Researcher: The target is a two-component SAPR family response regulator from Parvularcula, possibly a single domain of it: MTEGQARRVANDLELTGNADTTLRGKRVLVAEDNVILSMHLSMMLEEAGATVMGPYPFVDEALGALAQESPDLAVLDYELATGNSRPIAKRLTDLSVPFAFFTSHDACDLEPWSTDAPVVCKPNTDETLIVTMTGLLGHDA

The starting antibody Fv, numbered sequentially along each chain, is: VH: EVQLQESGAELMKPGASVKISCKATGYTFTNNWMEWIKQRPGHSLEWIGEINVNSGYAYYNEKVKGKVTFTADASSNTAYMQLSSLTSEDSAVYYCARYQNGESYWGQGTTLTVSS VL: DIELTQSPATLSVTPGDSVSLSCRASQSIVDQLHWYQQKSHESPRLLIKYSTELLSGIPSRFSGSGSGTDFTLSINSVETEDFGVYFCQQTFNEPDTFGGGTKLDIK

Here is the predicted structure of the unmutated complex.
Amino acid sequence: MTEGQARRVANDLELTGNADTTLRGKRVLVAEDNVILSMHLSMMLEEAGATVMGPYPFVDEALGALAQESPDLAVLDYELATGNSRPIAKRLTDLSVPFAFFTSHDACDLEPWSTDAPVVCKPNTDETLIVTMTGLLGHDA
Amino acid sequence: EVQLQESGAELMKPGASVKISCKATGYTFTNNWMEWIKQRPGHSLEWIGEINVNSGYAYYNEKVKGKVTFTADASSNTAYMQLSSLTSEDSAVYYCARYQNGESYWGQGTTLTVSS
Amino acid sequence: DIELTQSPATLSVTPGDSVSLSCRASQSIVDQLHWYQQKSHESPRLLIKYSTELLSGIPSRFSGSGSGTDFTLSINSVETEDFGVYFCQQTFNEPDTFGGGTKLDIK
């Protein structure tokens, strides 16, 4: 997703007067094992109008949730308490659910299985993540 | 229609190397990952690994590191698997597979025979 | 590596019989279990993904069930084209692994 696509989505929301609700009505799965970061992500997504599935610190819990219900979007860290998020990313791909990685600076250079999804690096990331997520909805055709 | 076409059967001597190709034709895949699977006669299927045909990044089963190298040519939508230092244990059918929209697509298989 | 144990190794039946094939994982894999059919001299064919989801074009006499460690593929009223080998596959942890297969033979 390009910077121009992200800015266009933000501009469209300004025209509608719904800037706080860019993700209104969307269910967003969050896979993150850091308690403080997962709370922050949940609050940020909810302020944007989303319903959060999770947050899930464990791979099996996230997969269990995906077995019950398909989200509209997902935000994944690369590493979780019980392993990496690769099986979650593969399941989301199979469900045609767009997702982004939201991860530490060190992980921004990880590429083996992440090249098809955008990577948003902590710490310069709150607004960028929301813009990235809404841009993914625009590609969801 | 979506098809994966693999290269033809190979008869090789121990110690040689071989390169197997898998070309995707038909509708454009949105999932760029191509998987490789081995099946020895009388044995089950064994996952070898996968490659992103657009970026060239590859992930290998630890059991085959040093034996197998994946490459890809994005412009021709073709993936390659090279096996080196061949032994009789490498005699098998090798499949490529892709996954898109909840469906899987498999090549016809490449039979590799390694005999002295 | 997660081991998948399929049983029985061979199952001999008459067309019209109903059968169940078992796949047991060495640890919980949630629903990350897939079923393939392979006929002689053919590539594997995916029948069921994520334990229960029947793929398009697969006859409704096939069904899957289970989660965690115990999974079942059921075929209601076996037809002559159903004979072959059935494999389960897990995609929960790398490396992906397959069971040893169940051969479905004509009695």

Modeller: All structures and binding changes here are computational predictions, not experimental observations.

Researcher: The first round changes VL Glu94 to Asn. The glutamate lies against target Arg86 and forms a salt bridge with it. What happens without the charge?

Modeller: Predicted binding is essentially unchanged, so the starting design stays. Asn94 still rests on Arg86 and now hydrogen bonds to it, which may make up for the salt bridge.

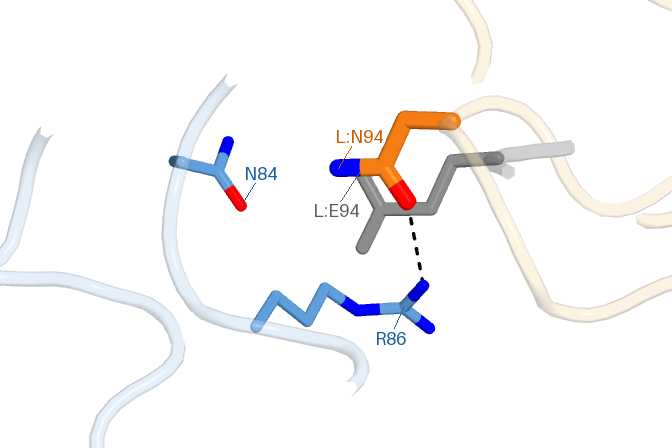
VL Glu94 to Asn, with the old side chain gray, the new one orange, and target Asn84 and Arg86 blue. Here and below, any dashes link polar atoms that lie close in one sampled model; a bond that most other predictions lack is treated as absent in the text.

Researcher: What about VL Tyr50 to Lys? The tyrosine sits against target Arg91 and Asp94 and hydrogen bonds to the aspartate.

Modeller: That is predicted to destabilize the complex severely, and it is dropped. No reliable binding arrangement emerges, so the new contacts are unknown. Losing the ring and placing a positive charge near Arg91 could both contribute.

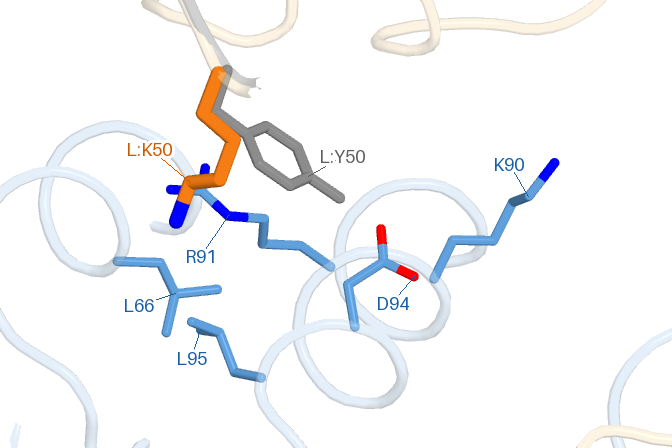
VL Tyr50 to Lys, overlaid on the earlier design's pose, near target Lys90, Arg91 and Asp94.

Researcher: VH Tyr57, in CDR-H2, leans on target Glu111. How does Tyr57 to Glu fare?

Modeller: It is predicted to be harmless but brings no gain, so Tyr57 stays. Glu57 only grazes target Glu111 and Pro112. VH Trp33 gains a hydrogen bond to the backbone of target Trp113, while VH Glu35 loses its salt bridge to target Lys90. These shifts may roughly cancel.

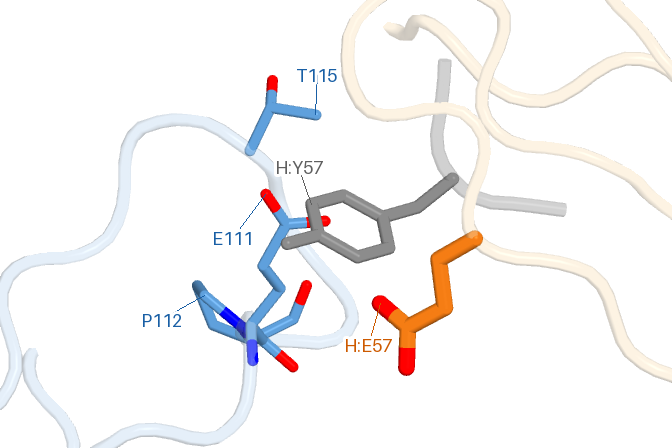
VH Tyr57 to Glu beside target Glu111, Pro112 and Thr115.

Researcher: And VL Gln32 to Arg, in CDR-L1, where the glutamine contacts target Leu63?

Modeller: The substitution is predicted to be very harmful and is set aside. The binder's placement becomes uncertain. A longer, positive side chain probably fits poorly so close to target Lys90 and Arg91.

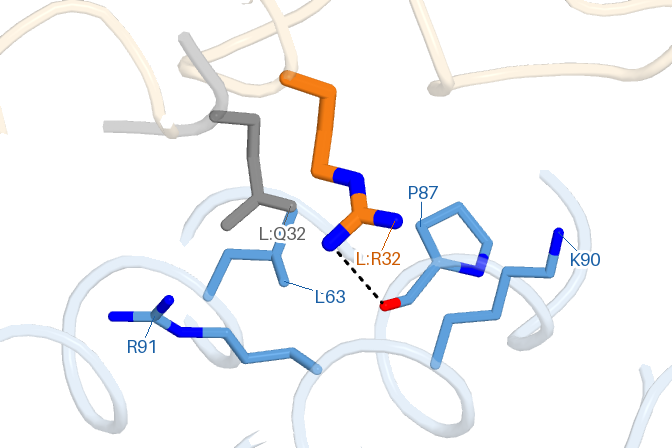
VL Gln32 to Arg among target Leu63, Pro87, Lys90 and Arg91.

Researcher: In the same loop, VL Val30 rests on target Asp60 and Leu63. What does Val30 to Glu do?

Modeller: Strong destabilization is predicted, with no trustworthy structure to inspect, so valine remains. Glutamate may be repelled by Asp60, and it is likely a poorer partner for the nonpolar Leu63.

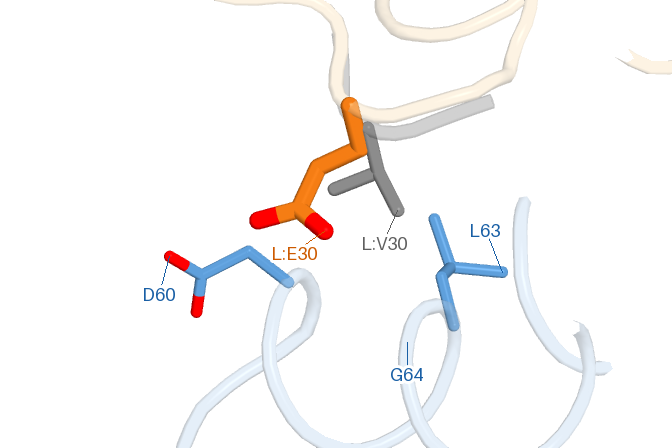
VL Val30 to Glu near target Asp60, Leu63 and Gly64.

Researcher: VL Phe92, in CDR-L3, also lies against target Asp60 and Leu63. What comes of Phe92 to Ala?

Modeller: It is predicted to stabilize the complex, and this becomes the best design so far. Ala92 merely brushes target Val59, Leu63 and Pro87. VL Gln32 gains a hydrogen bond to target Arg91, although VH Glu35 loses its salt bridge to target Lys90. Removing the bulky ring may let neighboring residues settle better against the target's helices.

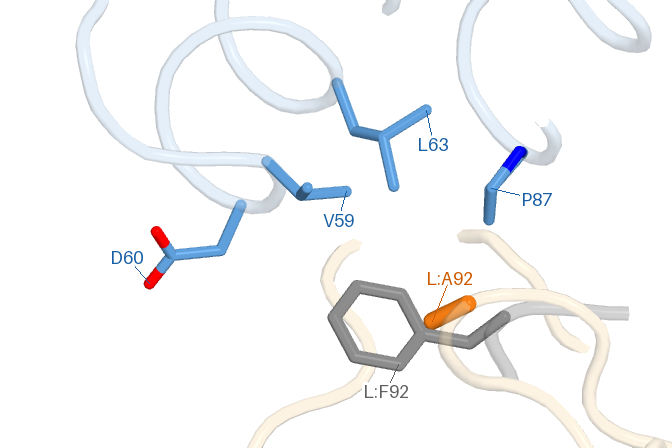
VL Phe92 to Ala with target Val59, Asp60, Leu63 and Pro87.

Researcher: With Ala92 in place, this round changes VL Thr91 to Val. The threonine makes only glancing contact with target Pro87.

Modeller: That is predicted to be harmful, so threonine is retained. Valine touches Pro87 just as lightly, but the hydrogen bond from VL Gln32 to target Arg91 disappears. Threonine and valine are similar in shape, which suggests that the hydroxyl helps position nearby binder residues.

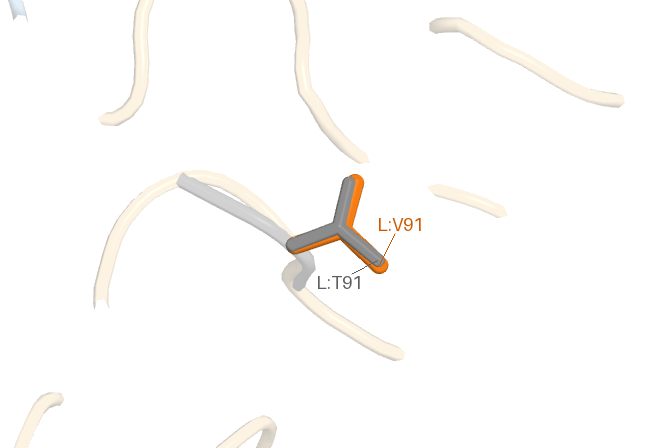
VL Thr91 to Val, with no target residue close enough to draw.

Researcher: How about VL Ala92 to Val, where alanine skims target Val59, Leu63 and Pro87?

Modeller: The predicted effect is neutral, and Ala92 is carried forward. Val92 settles against Leu63 as VL Val30 loses that contact, and VH Tyr99 now touches and hydrogen bonds to target Asp94. A modestly larger side chain seems to redistribute contacts without a net benefit.

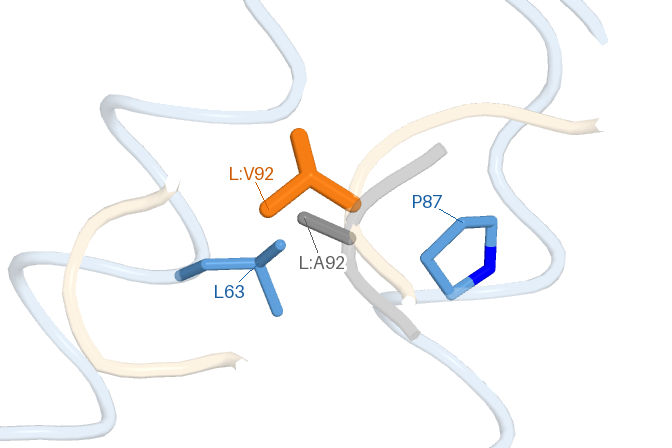
VL Ala92 to Val beside target Leu63 and Pro87.

Researcher: VL Val30 still sits on target Asp60 and Leu63 in the best design so far. What happens with Val30 to Arg?

Modeller: It is predicted to destabilize the complex greatly and is discarded. No dependable pose results, even though arginine could in principle pair with Asp60. Since both charges fare badly, this position probably needs a compact, nonpolar side chain.

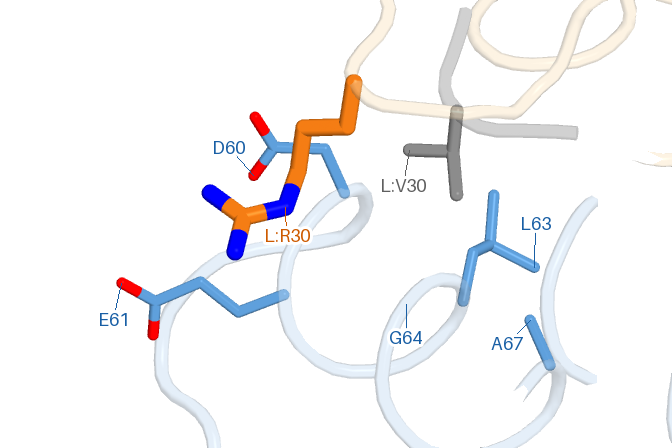
VL Val30 to Arg near target Asp60, Glu61 and Leu63.

Researcher: Next door, VL Asp31 forms a salt bridge with target Arg91. What follows from Asp31 to Tyr?

Modeller: A less stable complex is predicted, so aspartate stays. Tyr31 rests on target Ala67, and VL Glu53 takes up a salt bridge to Arg91. However, VL Gln32 and Tyr50 lose their hydrogen bonds to target Arg91 and Asp94, respectively, and VH Tyr57 leaves target Trp113. The aspartate may hold Arg91 where the surrounding polar network needs it.

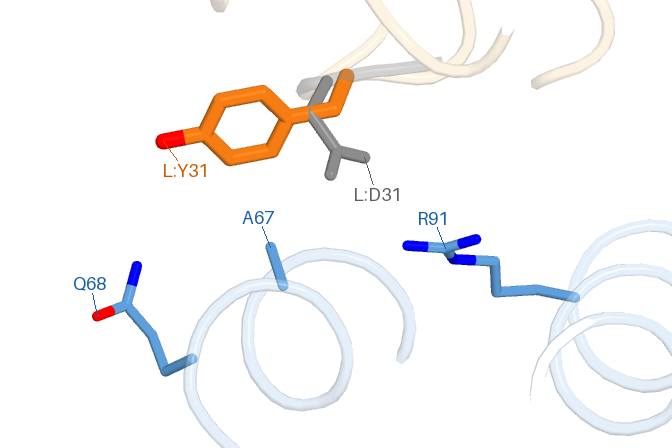
VL Asp31 to Tyr with target Ala67, Gln68 and Arg91.

Researcher: VL Gln32 currently touches target Leu63 and hydrogen bonds to target Arg91. How does Gln32 to Trp turn out?

Modeller: It is predicted to be highly harmful and is not kept. The structure is too uncertain to assign contacts. Tryptophan and arginine are both larger than glutamine and lack its side-chain oxygen for accepting a hydrogen bond, so size and polar fit may both matter.

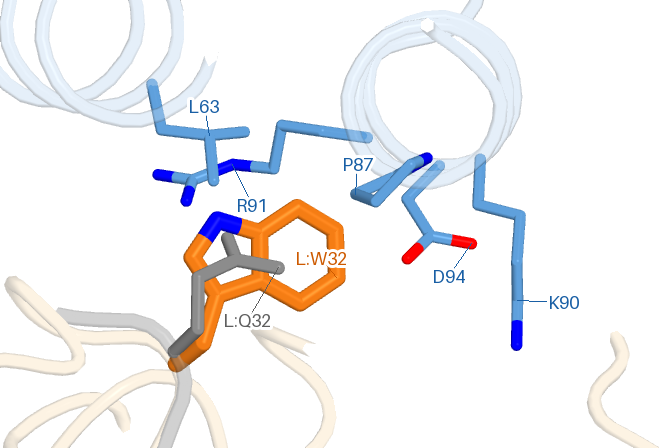
VL Gln32 to Trp among target Leu63, Pro87, Lys90, Arg91 and Asp94.

Researcher: What about VH Phe29 to Ser? This CDR-H1 phenylalanine has no consistent contact with the target.

Modeller: Little change in binding is predicted, and Phe29 remains. Serine makes no lasting contact either. VH Asn32, Trp33 and Tyr99 gain hydrogen bonds to target Thr115, the Trp113 backbone and Asp94, respectively, while VH Tyr57 loses contact with Trp113. The contacts do not explain why these gains bring no benefit.

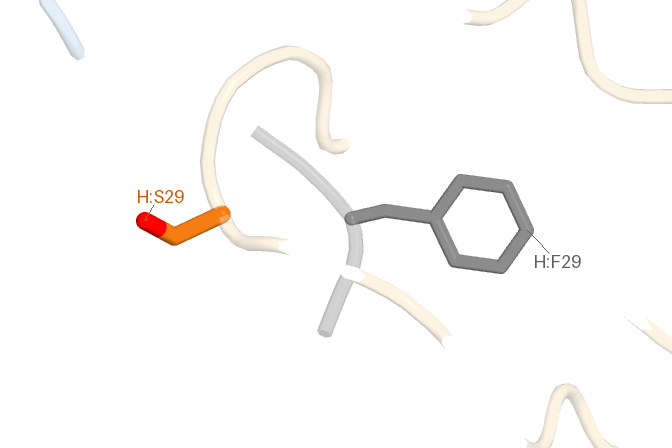
VH Phe29 to Ser, with no target residue near enough to show.

Researcher: This round changes VL Tyr50 to Gln. The tyrosine lies across target Arg91 and Asp94, hydrogen bonding to the latter.

Modeller: The substitution is predicted to destabilize the complex, so tyrosine is kept. Gln50 contacts and hydrogen bonds to Arg91 but gives up Asp94. Arg91 gains a salt bridge with VL Glu53 while losing its links to VL Asp31 and Gln32. Together with the lysine result, this suggests that a flexible polar chain cannot replace the broad ring and its hydroxyl.

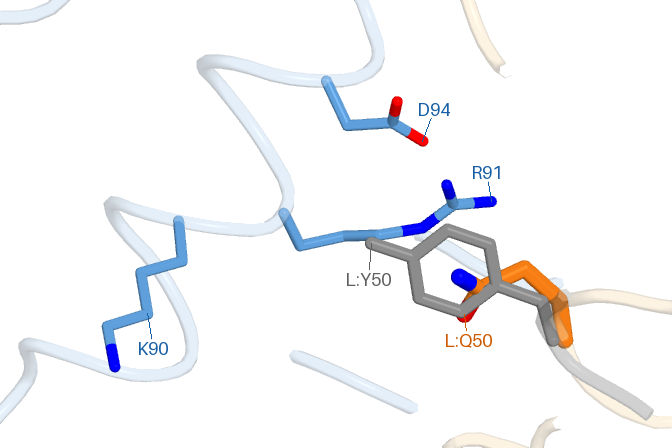
VL Tyr50 to Gln beside target Lys90, Arg91 and Asp94.

Researcher: What does VL Glu94 to Asn do with Ala92 present? Here the glutamate rests on target Arg86 and forms salt bridges with it and target Lys90.

Modeller: It is predicted to be helpful and is carried forward. Asn94 hydrogen bonds to target Asn84 and Arg86 and lies against Arg86 and Pro87. VH Glu35 regains its salt bridge to Lys90, VH Trp47 meets Arg86, and VH Tyr59 hydrogen bonds to Asn84. The same substitution is neutral alongside Phe92, so the smaller Ala92 may let the loop place asparagine more favorably.

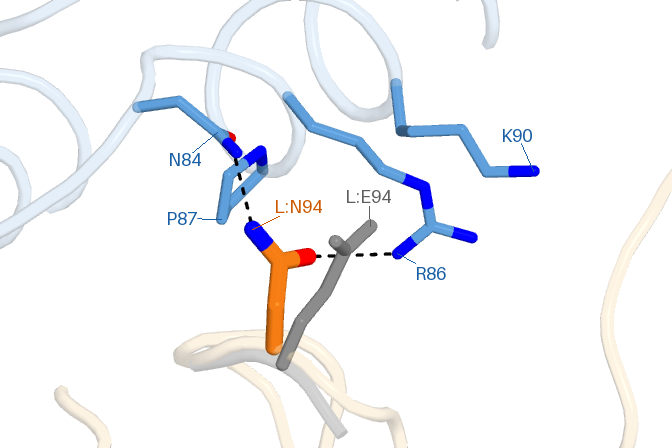
VL Glu94 to Asn with target Asn84, Arg86, Pro87 and Lys90.

Researcher: Which design is best overall?

Modeller: The one combining VL Phe92 to Ala and VL Glu94 to Asn. It is predicted to form a far more stable complex than the starting design, with a confidently modelled interface: VH: EVQLQESGAELMKPGASVKISCKATGYTFTNNWMEWIKQRPGHSLEWIGEINVNSGYAYYNEKVKGKVTFTADASSNTAYMQLSSLTSEDSAVYYCARYQNGESYWGQGTTLTVSS VL: DIELTQSPATLSVTPGDSVSLSCRASQSIVDQLHWYQQKSHESPRLLIKYSTELLSGIPSRFSGSGSGTDFTLSINSVETEDFGVYFCQQTANNPDTFGGGTKLDIK

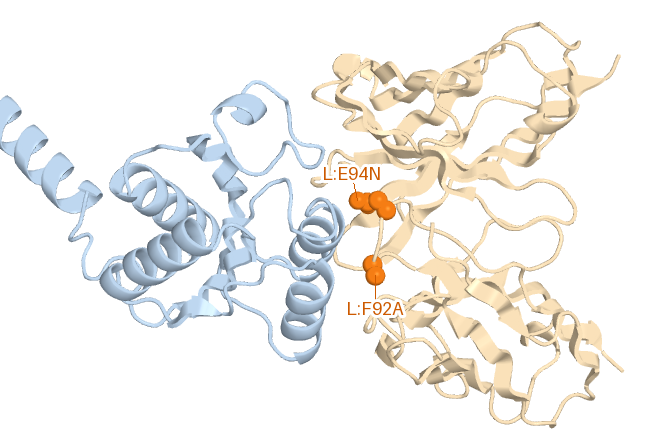
The whole final complex, with the target pale blue, the binder pale orange and the side chains that differ from the start as orange spheres.

Researcher: So what does this target want from a binder?

Modeller: The predictions favor acidic, amide and aromatic partners for its charged helical face. Target Arg91 and Asp94 are best served by an acid at VL 31, glutamine at VL 32 and tyrosine at VL 50. Near target Leu63, they favor compact, nonpolar residues: valine at VL 30, and alanine or valine at VL 92. With Ala92 present, neutral asparagine at VL 94 suits target Asn84 and Arg86.

In the modelled complex, VH Glu50 and VL Asp96 supply the negative charge for Arg86, VH Glu35 pairs with target Lys90, and VH Trp33, Tyr57 and Tyr59 gather around target Trp113. Of these, only Tyr57 is varied here, and it appears replaceable.

The predictions argue against charge at VL 30, larger residues at VL 31 or 32, and phenylalanine at VL 92. They also disfavor removing the ring of VL Tyr50 or the hydroxyl of VL Thr91, even though that threonine hardly reaches the target.